An isoleucine on a β-strand lies at the heart of this binding site, with an arginine on the neighbouring strand and an acidic loop nearby. The target is a MarR-family DNA-binding transcriptional regulator from Actinomycetes, and its partner is a 91-residue minibinder.

Target sequence: MSRMTTPLRDELRRLRIELRILNDAVAAEVGLNPRDLDILDVIDREGPCTPSTLAERTGYRRATLTSVINRLHRDGWIVRRTAPDDGRSSILASTARFDEIRALYAPADDIDSAISQKYNEQQRATIAQALSLVTSHLRGLSEGTVPPEKQGP

Starting binder: MSEESSLEEQKVLDSGVKILREHGGSEGKPPFSPEDIEEIKKELKKMSTKDLKFAYKMFSLLAEEGSKVGQNVTNLKIFVDLLKEEIEKRQ

Co-folded model of the target and the binder:
């Protein structure tokens, strides 16, 4: 072992693992596979989506998204509105059924309480700022990632 | 051309969705701030009257459906109202 991971990088990896495990458990509870829940969460969190903006945002192929959207719509997780004139353009939005998912995440809201017990307002603002920087960098990485077949030595 | 027109309509919807997302989405958590509303107005002024009318139609239908199924559409309704206001200014 010639190099050690920094404490921050180690904690970020641990966070990613725990978030994935939690999301898988939530998906199982509501009868969604994890991918469908991930896509539904984007639709709910980021407001209405089109299939095009959803593909751009998530990196999934259009055929995959078509299948997911059809399942989510069939099961009442989203509404879909198509343009009356040509039927090619559509908008997607979550429904109030997403409250079932929110209720399963409610125990995680204890995180704010735990942090508030140990850190004052200025410290919490700094932590939020640091997390915002991390998420911005991660989003930049995912949007700028070169496909594996194009990566060379 | 019909193919060209359909592509332009998809771009209008994509643009409207991106504007909503940048300012917090269709729900009112939190409601659009005065600063959000001014920024949205600036974006809408860049759109053609044709595109504004198409966006108004589609986002109105979305807001109506969301309301019927109990969705919080507070910001989406504000967005629809801003579209209507811009269209009316151009008459």
């Amino acid at each position: 072992m010639s190099r050690m991971t920094t404490p921050l990088r180690d904690e970020l990896r641990r966070l990613r693992i725990e978030l994935r495990i939690l999301n898988d458990a939530v998906a199982a509870e509501v009868g969604l596979n994890p991918r469908d829940l991930d896509i539904l969460d984007v639709i709910d969190r980021e407001g209405p989506c089109t299939p095009s903006t959803l593909a751009e945002r998530t990196g999934y192929r259009r055929a995959t998204l078509t299948s997911v959207i059809n399942r989510l719509h069939r099961d009442g997780w989203i509404v879909r509105r198509t343009a009356p004139d040509d039927g090619r353009s559509s908008i997607l939005a979550s429904t109030a059924r997403f409250d079932e998912i929110r209720a399963l995440y409610a125990p995680a809201d204890d995180i704010d309480s735990a942090i508030s017990q140990k850190y004052n307002e200025q410290q919490r603002a700094t932590i939020a700022q640091a997390l915002s920087l991390v998420t911005s960098h991660l989003r930049g990485l995912s949007e700028g990632t070169v496909p594996p077949e194009k990566q060379g030595p | 051309m019909s193919e060209e027109s359909s592509l332009e309509e998809q771009k209008v919807l994509d643009s409207g969705v991106k504007i909503l997302r940048e300012h917090g989405g269709s729900e009112g958590k939190p409601p659009f701030s005065p600063e959000d509303i001014e920024e949205i107005k600036k974006e809408l002024k860049k759109m053609s009257t044709k595109d504004l009318k198409f966006a108004y139609k589609m986002f109105s239908l979305l807001a109506e459906e969301g309301s019927k199924v109990g969705q919080n559409v507070t910001n989406l309704k504000i967005f629809v109202d801003l579209l209507k206001e811009e269209i009316e200014k151009r008459q």

The binder's first and third helices meet over that isoleucine, target I91. All structures and binding effects here come from evaluating computed models, with nothing measured. Each mutant is made from the best design so far and compared with it.

Suppose E3D is introduced into the binder's first helix: what happens to binding? It is predicted to stay put. E3 only grazes target R88, and the shorter aspartate makes no lasting contact, so there seems little to lose. Although binder V69 gains a backbone hydrogen bond with target A96, the starting design stays.

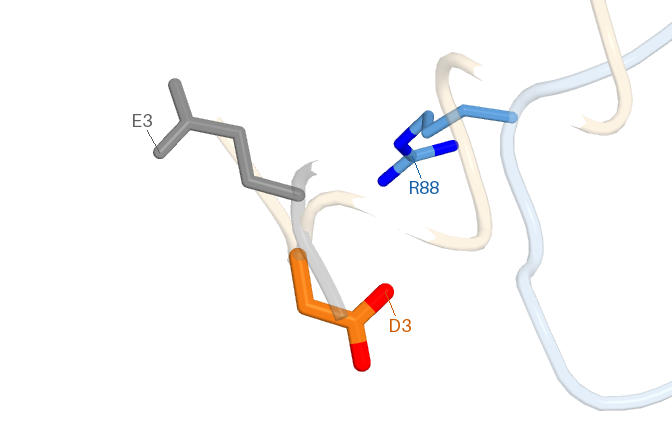
E3D beside target R88, with the old side chain in gray, the new one in orange and the target's residues in blue. These views use one predicted model apiece and draw its polar contacts as dashes; the text follows the consensus of the predictions, so the two can differ.

Would E3W with E65Y count as an affinity-maturing change? No, the pair erodes predicted affinity and is dropped. Beforehand, E3 brushes target R88, while E65 in the third helix lies against target V79 and forms a salt bridge with R81. Tyrosine cannot supply that charge, but the mutant cannot be placed reliably on the target, and neither replacement can be blamed alone.

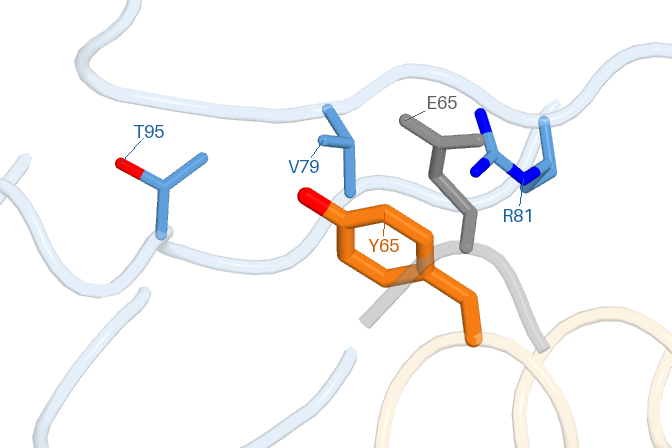
E65Y with target V79, R81 and T95.

Does E65D leave the binder's affinity unchanged? No, predicted affinity actually increases, and this becomes the best design so far. Aspartate keeps the contact with target V79 and the salt bridge to R81, while binder L61 now rests against that arginine. The shorter acid may hold the charge pair while letting its neighbours settle closer.

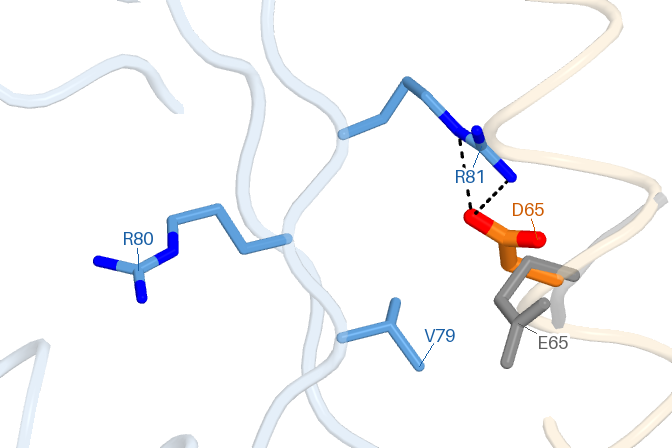
E65D with target V79, R80 and R81.

Does F59L disrupt the binder's association with the target? Yes, the modelled association weakens, so F59 stays. Both side chains reach target I91 from the third helix, but the first helix loses contacts: L13 with target S90, and V17 with target P48 and T53. The larger aromatic ring may help hold the helices in position.

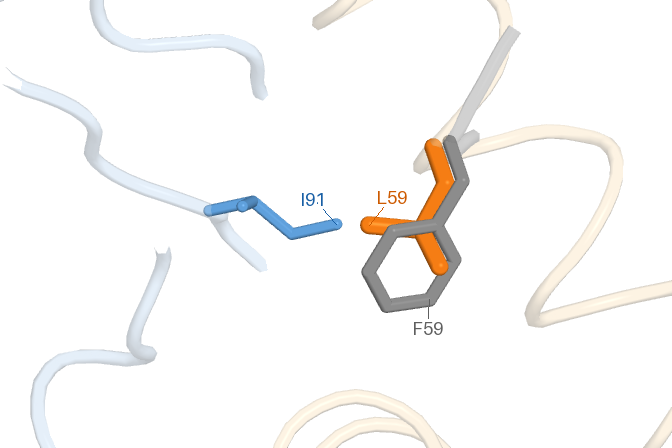
F59L beside target I91.

Is D65L expected to increase affinity for the target? No, a large decrease is expected, and D65 is retained. Leucine cannot reproduce the aspartate's salt bridge to target R81, even if it might suit nearby V79. Loss of the charge pair is the likely cause, though the mutant's placement is too uncertain to show new contacts.

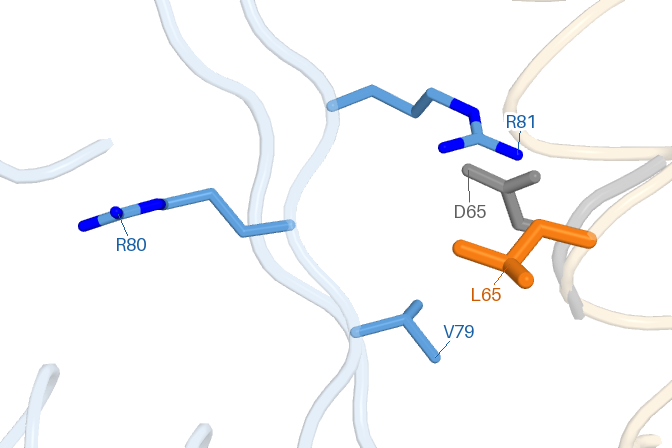
D65L with target V79, R80 and R81.

For the mutant carrying F54L and L61Y, which way does binding move? Sharply downward, by prediction, and neither replacement is kept. In the binder's third helix, F54 covers target A83 and L61 leans on target R81. Shrinking one while enlarging the other may spoil the fit, but no dependable binding arrangement emerges, and their effects cannot be separated.

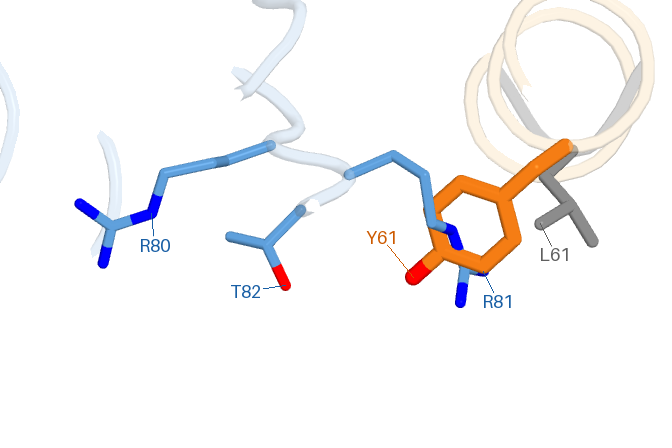
L61Y with target R80, R81 and T82, the mutant laid onto the earlier design's pose.

If E9N is introduced, what happens to binding? Predicted binding increases greatly, and the replacement is carried forward. E9 in the first helix holds a negative charge close to target D85 and D86. Asparagine is neutral and hydrogen-bonds to D86, so a probable repulsion gives way to a favorable polar contact.

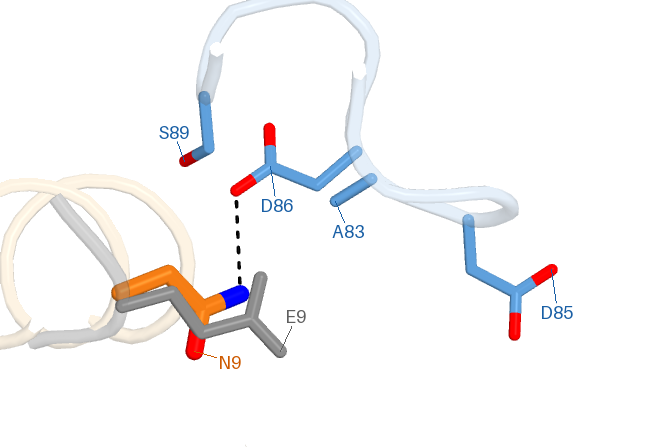
E9N with target A83, D85, D86 and S89.

Would N9S be considered an affinity-maturing change? No, it severely erodes computed affinity, so N9 remains. The shorter serine only skims target D86 and S89, and the hydrogen bond to D86 disappears. Since serine is also neutral, removing the negative charge is apparently not enough: the amide's reach seems to matter too.

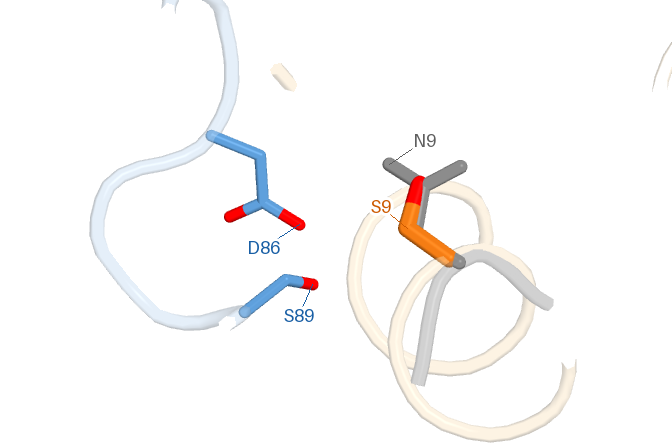
N9S beside target D86 and S89.

Does M58L leave the binder's affinity intact? No, predicted affinity drops, and methionine stays. From the third helix, M58 spreads across target R81, T82, A83 and I91, whereas leucine reaches only T82 and A83. Binder L13 also loses touch with target I91. A flexible, unbranched chain seems to follow this surface better than a branched one.

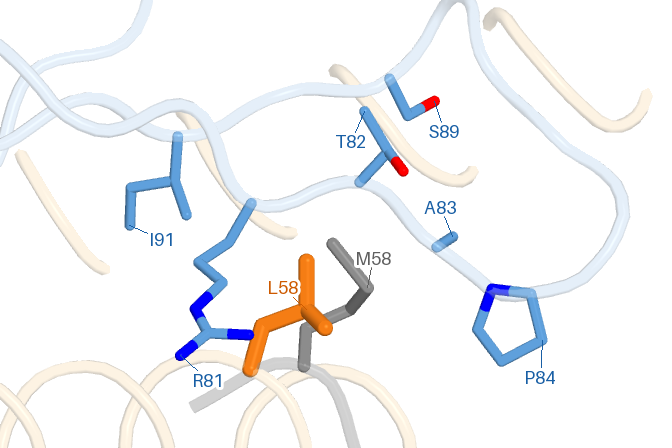
M58L with target R81, T82, A83 and I91 among the surrounding residues.

Do Q10Y and L13F together disrupt association with the target? Yes, severe disruption is predicted, and both are discarded. In the first helix, Q10 ordinarily meets target R88 and S89, and L13 lies along S89, S90 and I91. The mutant docks differently: Y10 contacts target V79, R81 and A93 and hydrogen-bonds to the S94 backbone, while F13 meets target R81 and I91. The added bulk may not fit the original arrangement.

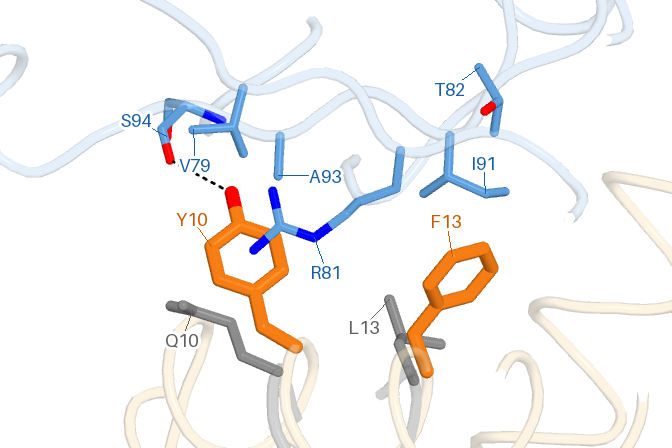
Q10Y and L13F near target V79, R81, I91, A93 and S94, with the old binder laid onto the new pose.

Is K29S with G66L expected to increase affinity? Yes, an increase is expected, and both join the best design so far. Binder loop position 29 has no stable target contact before or after. In the third helix, leucine reaches target V79 and A93 where glycine had no steady partner, and binder S26 gains a hydrogen bond to the backbone of target R45. Covering the hydrophobic patch is a plausible benefit, but neither replacement is tested alone.

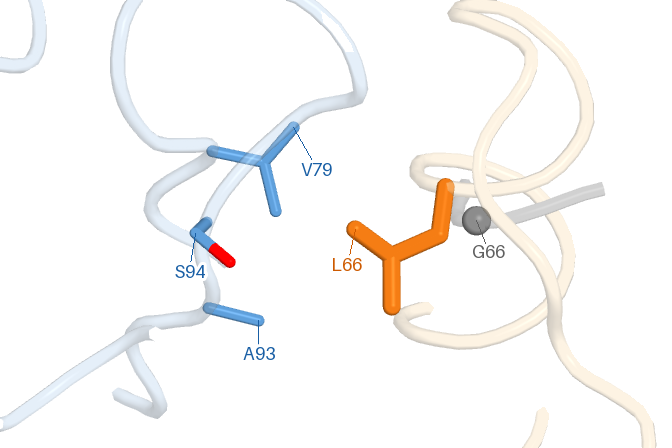
G66L with target V79, A93 and S94.

For the G70F mutant, in which direction does binding change? Predicted binding shows no clear shift, so glycine stays. Either residue at this binder loop position only brushes target A96. Binder Q71 picks up a contact with target T95, but the ring itself apparently finds little to cover.

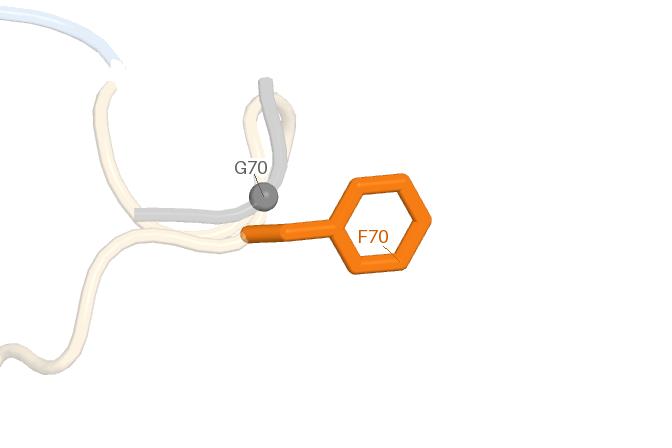
G70F, with no target residue near enough to be drawn.

Suppose Q10E and L66A are introduced together: what happens to binding? It is predicted to decrease, and the pair is set aside. Binder position 10 trades its packing against target R88 and S89 for contact with target S52, a salt bridge to target R62 and a backbone hydrogen bond to S89. Alanine at 66 hardly reaches target V79 and loses A93. The lost hydrophobic cover may outweigh the new polar contacts, although the two effects are not isolated.

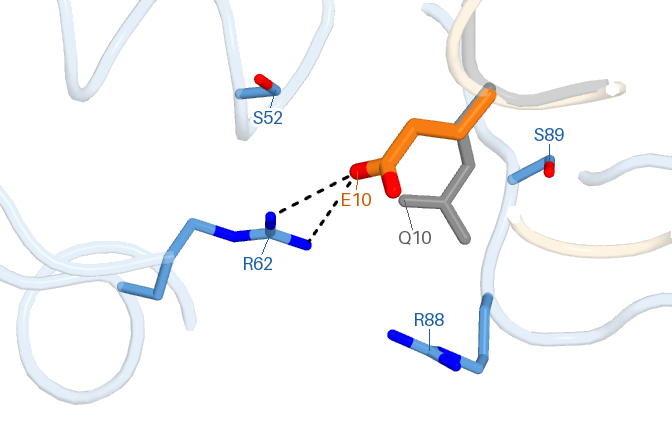
Q10E with target S52, R62, R88 and S89.

Would D14W mature the binder's affinity? No, it lowers modelled affinity, and D14 is kept. This first-helix aspartate hydrogen-bonds to target T50 and sits against T53. Tryptophan still touches T53 but bonds to target E56 instead, and binder K18 loses its own contact with T53. A small polar group seems better suited to these threonines.

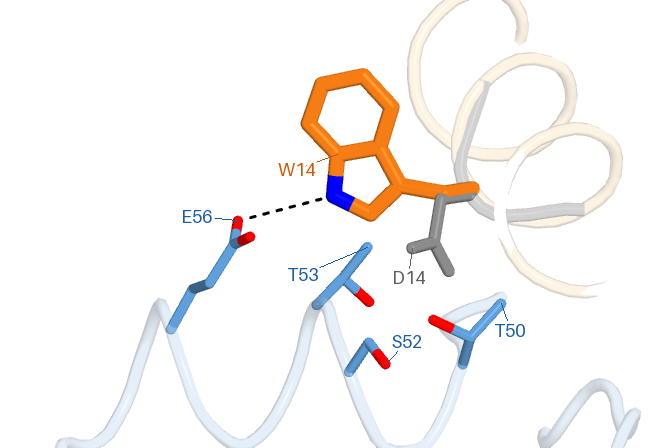
D14W with target T50, S52, T53 and E56.

Does M1N leave affinity intact? Yes, predicted affinity is essentially intact, and the best design so far is unchanged. The binder's terminal methionine touches target D86, whereas asparagine finds no regular partner, and binder Q10 slips away from target R88. These contacts appear to contribute little.

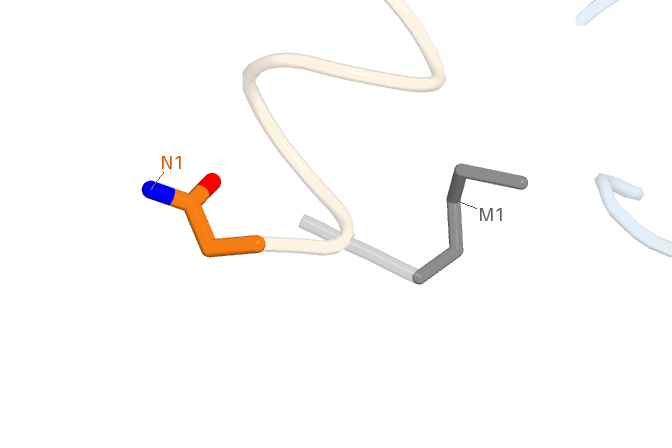
M1N, with the old binder laid onto the new pose and no target residue close enough to draw.

Does L62E disrupt the binder's association with the target? Yes, association is predicted to suffer, so leucine remains. L62 in the third helix spans target P48 and I91, and glutamate keeps only I91. Placing a charge on this nonpolar patch probably adds a cost for shedding water, with no salt bridge to repay it.

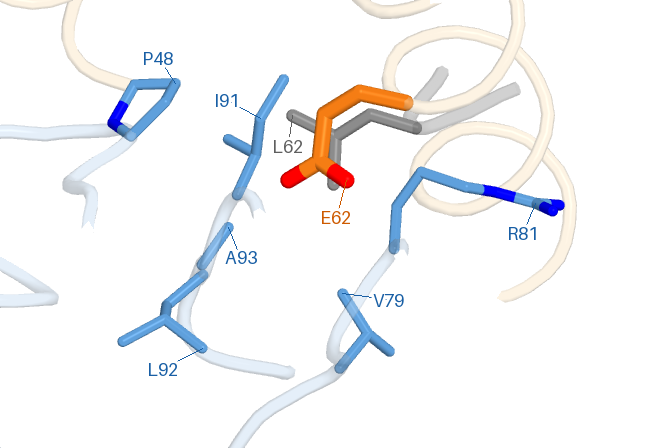
L62E with target P48, V79, R81, I91, L92 and A93.

Is L13F on its own expected to increase affinity? No, a steep decrease is expected, and L13 stays. Phenylalanine retains leucine's contacts with target S89, S90 and I91 and adds A83. However, binder Q10 comes away from target R88 and S89, and binder K57 from target P84. The ring seems to crowd its neighbours, a reminder that touching more residues need not mean fitting better.

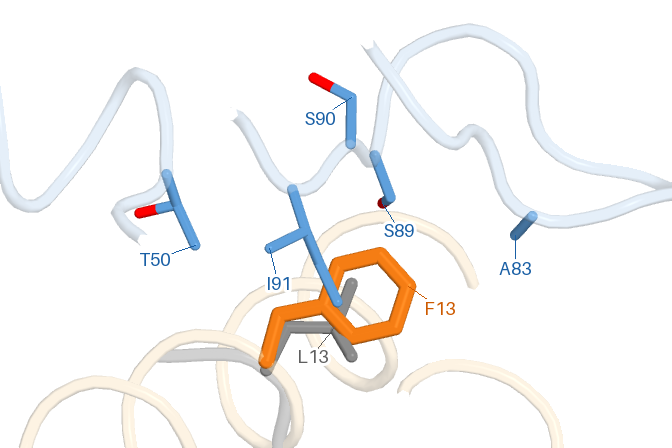
L13F with target T50, A83, S89, S90 and I91.

For the mutant combining K18R and F59W, which way does binding move? The prediction is about level, and neither is adopted. Arginine in the first helix preserves the salt bridge to target E56 but gives up T53. Tryptophan in the third keeps target I91 and adds P48, while binder V17 loses target P48 and T50. Both replacements conserve the original chemistry, and their gains and losses may cancel.

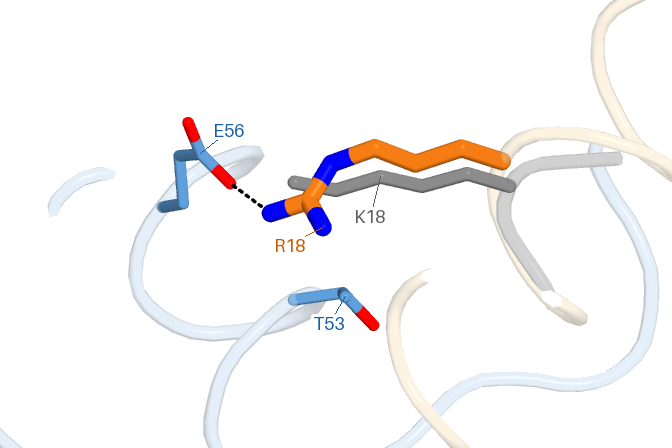
K18R beside target T53 and E56.

The best design overall carries E9N, K29S, E65D and G66L. Its predicted binding is far better than that of the start, and its interface is modelled with confidence.

Final binder: MSEESSLENQKVLDSGVKILREHGGSEGSPPFSPEDIEEIKKELKKMSTKDLKFAYKMFSLLAEDLSKVGQNVTNLKIFVDLLKEEIEKRQ

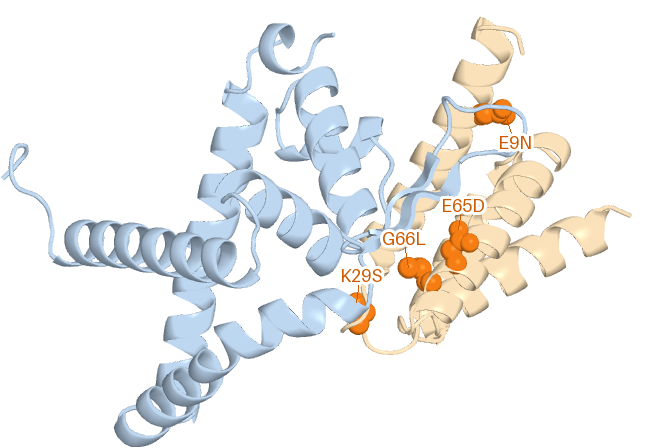
The whole final complex, with the target in pale blue, the binder in pale orange and the side chains that differ from the start as orange spheres.

What, then, does this target want from a binder? The predictions favor a closely fitted hydrophobic centre around target I91, with leucine at binder positions 13 and 62, flexible methionine at 58 and an aromatic ring at 59. Leucine at 66 extends that surface over target V79 and A93, though its support comes only from paired replacements.

Around this centre, they favor polar groups of suitable length and charge: asparagine at binder position 9 for target D86, aspartate at 65 for target R81, and aspartate at 14 for target T50. Lysine or arginine at 18 can pair with target E56. The single replacements at binder positions 1, 3 and 70 make little predicted difference.

The predictions argue against an acid or a too-short side chain at binder position 9, bulky rings at 13 and 14, leucine at 58 or 59, an acid at 62, and losing the negative charge at 65.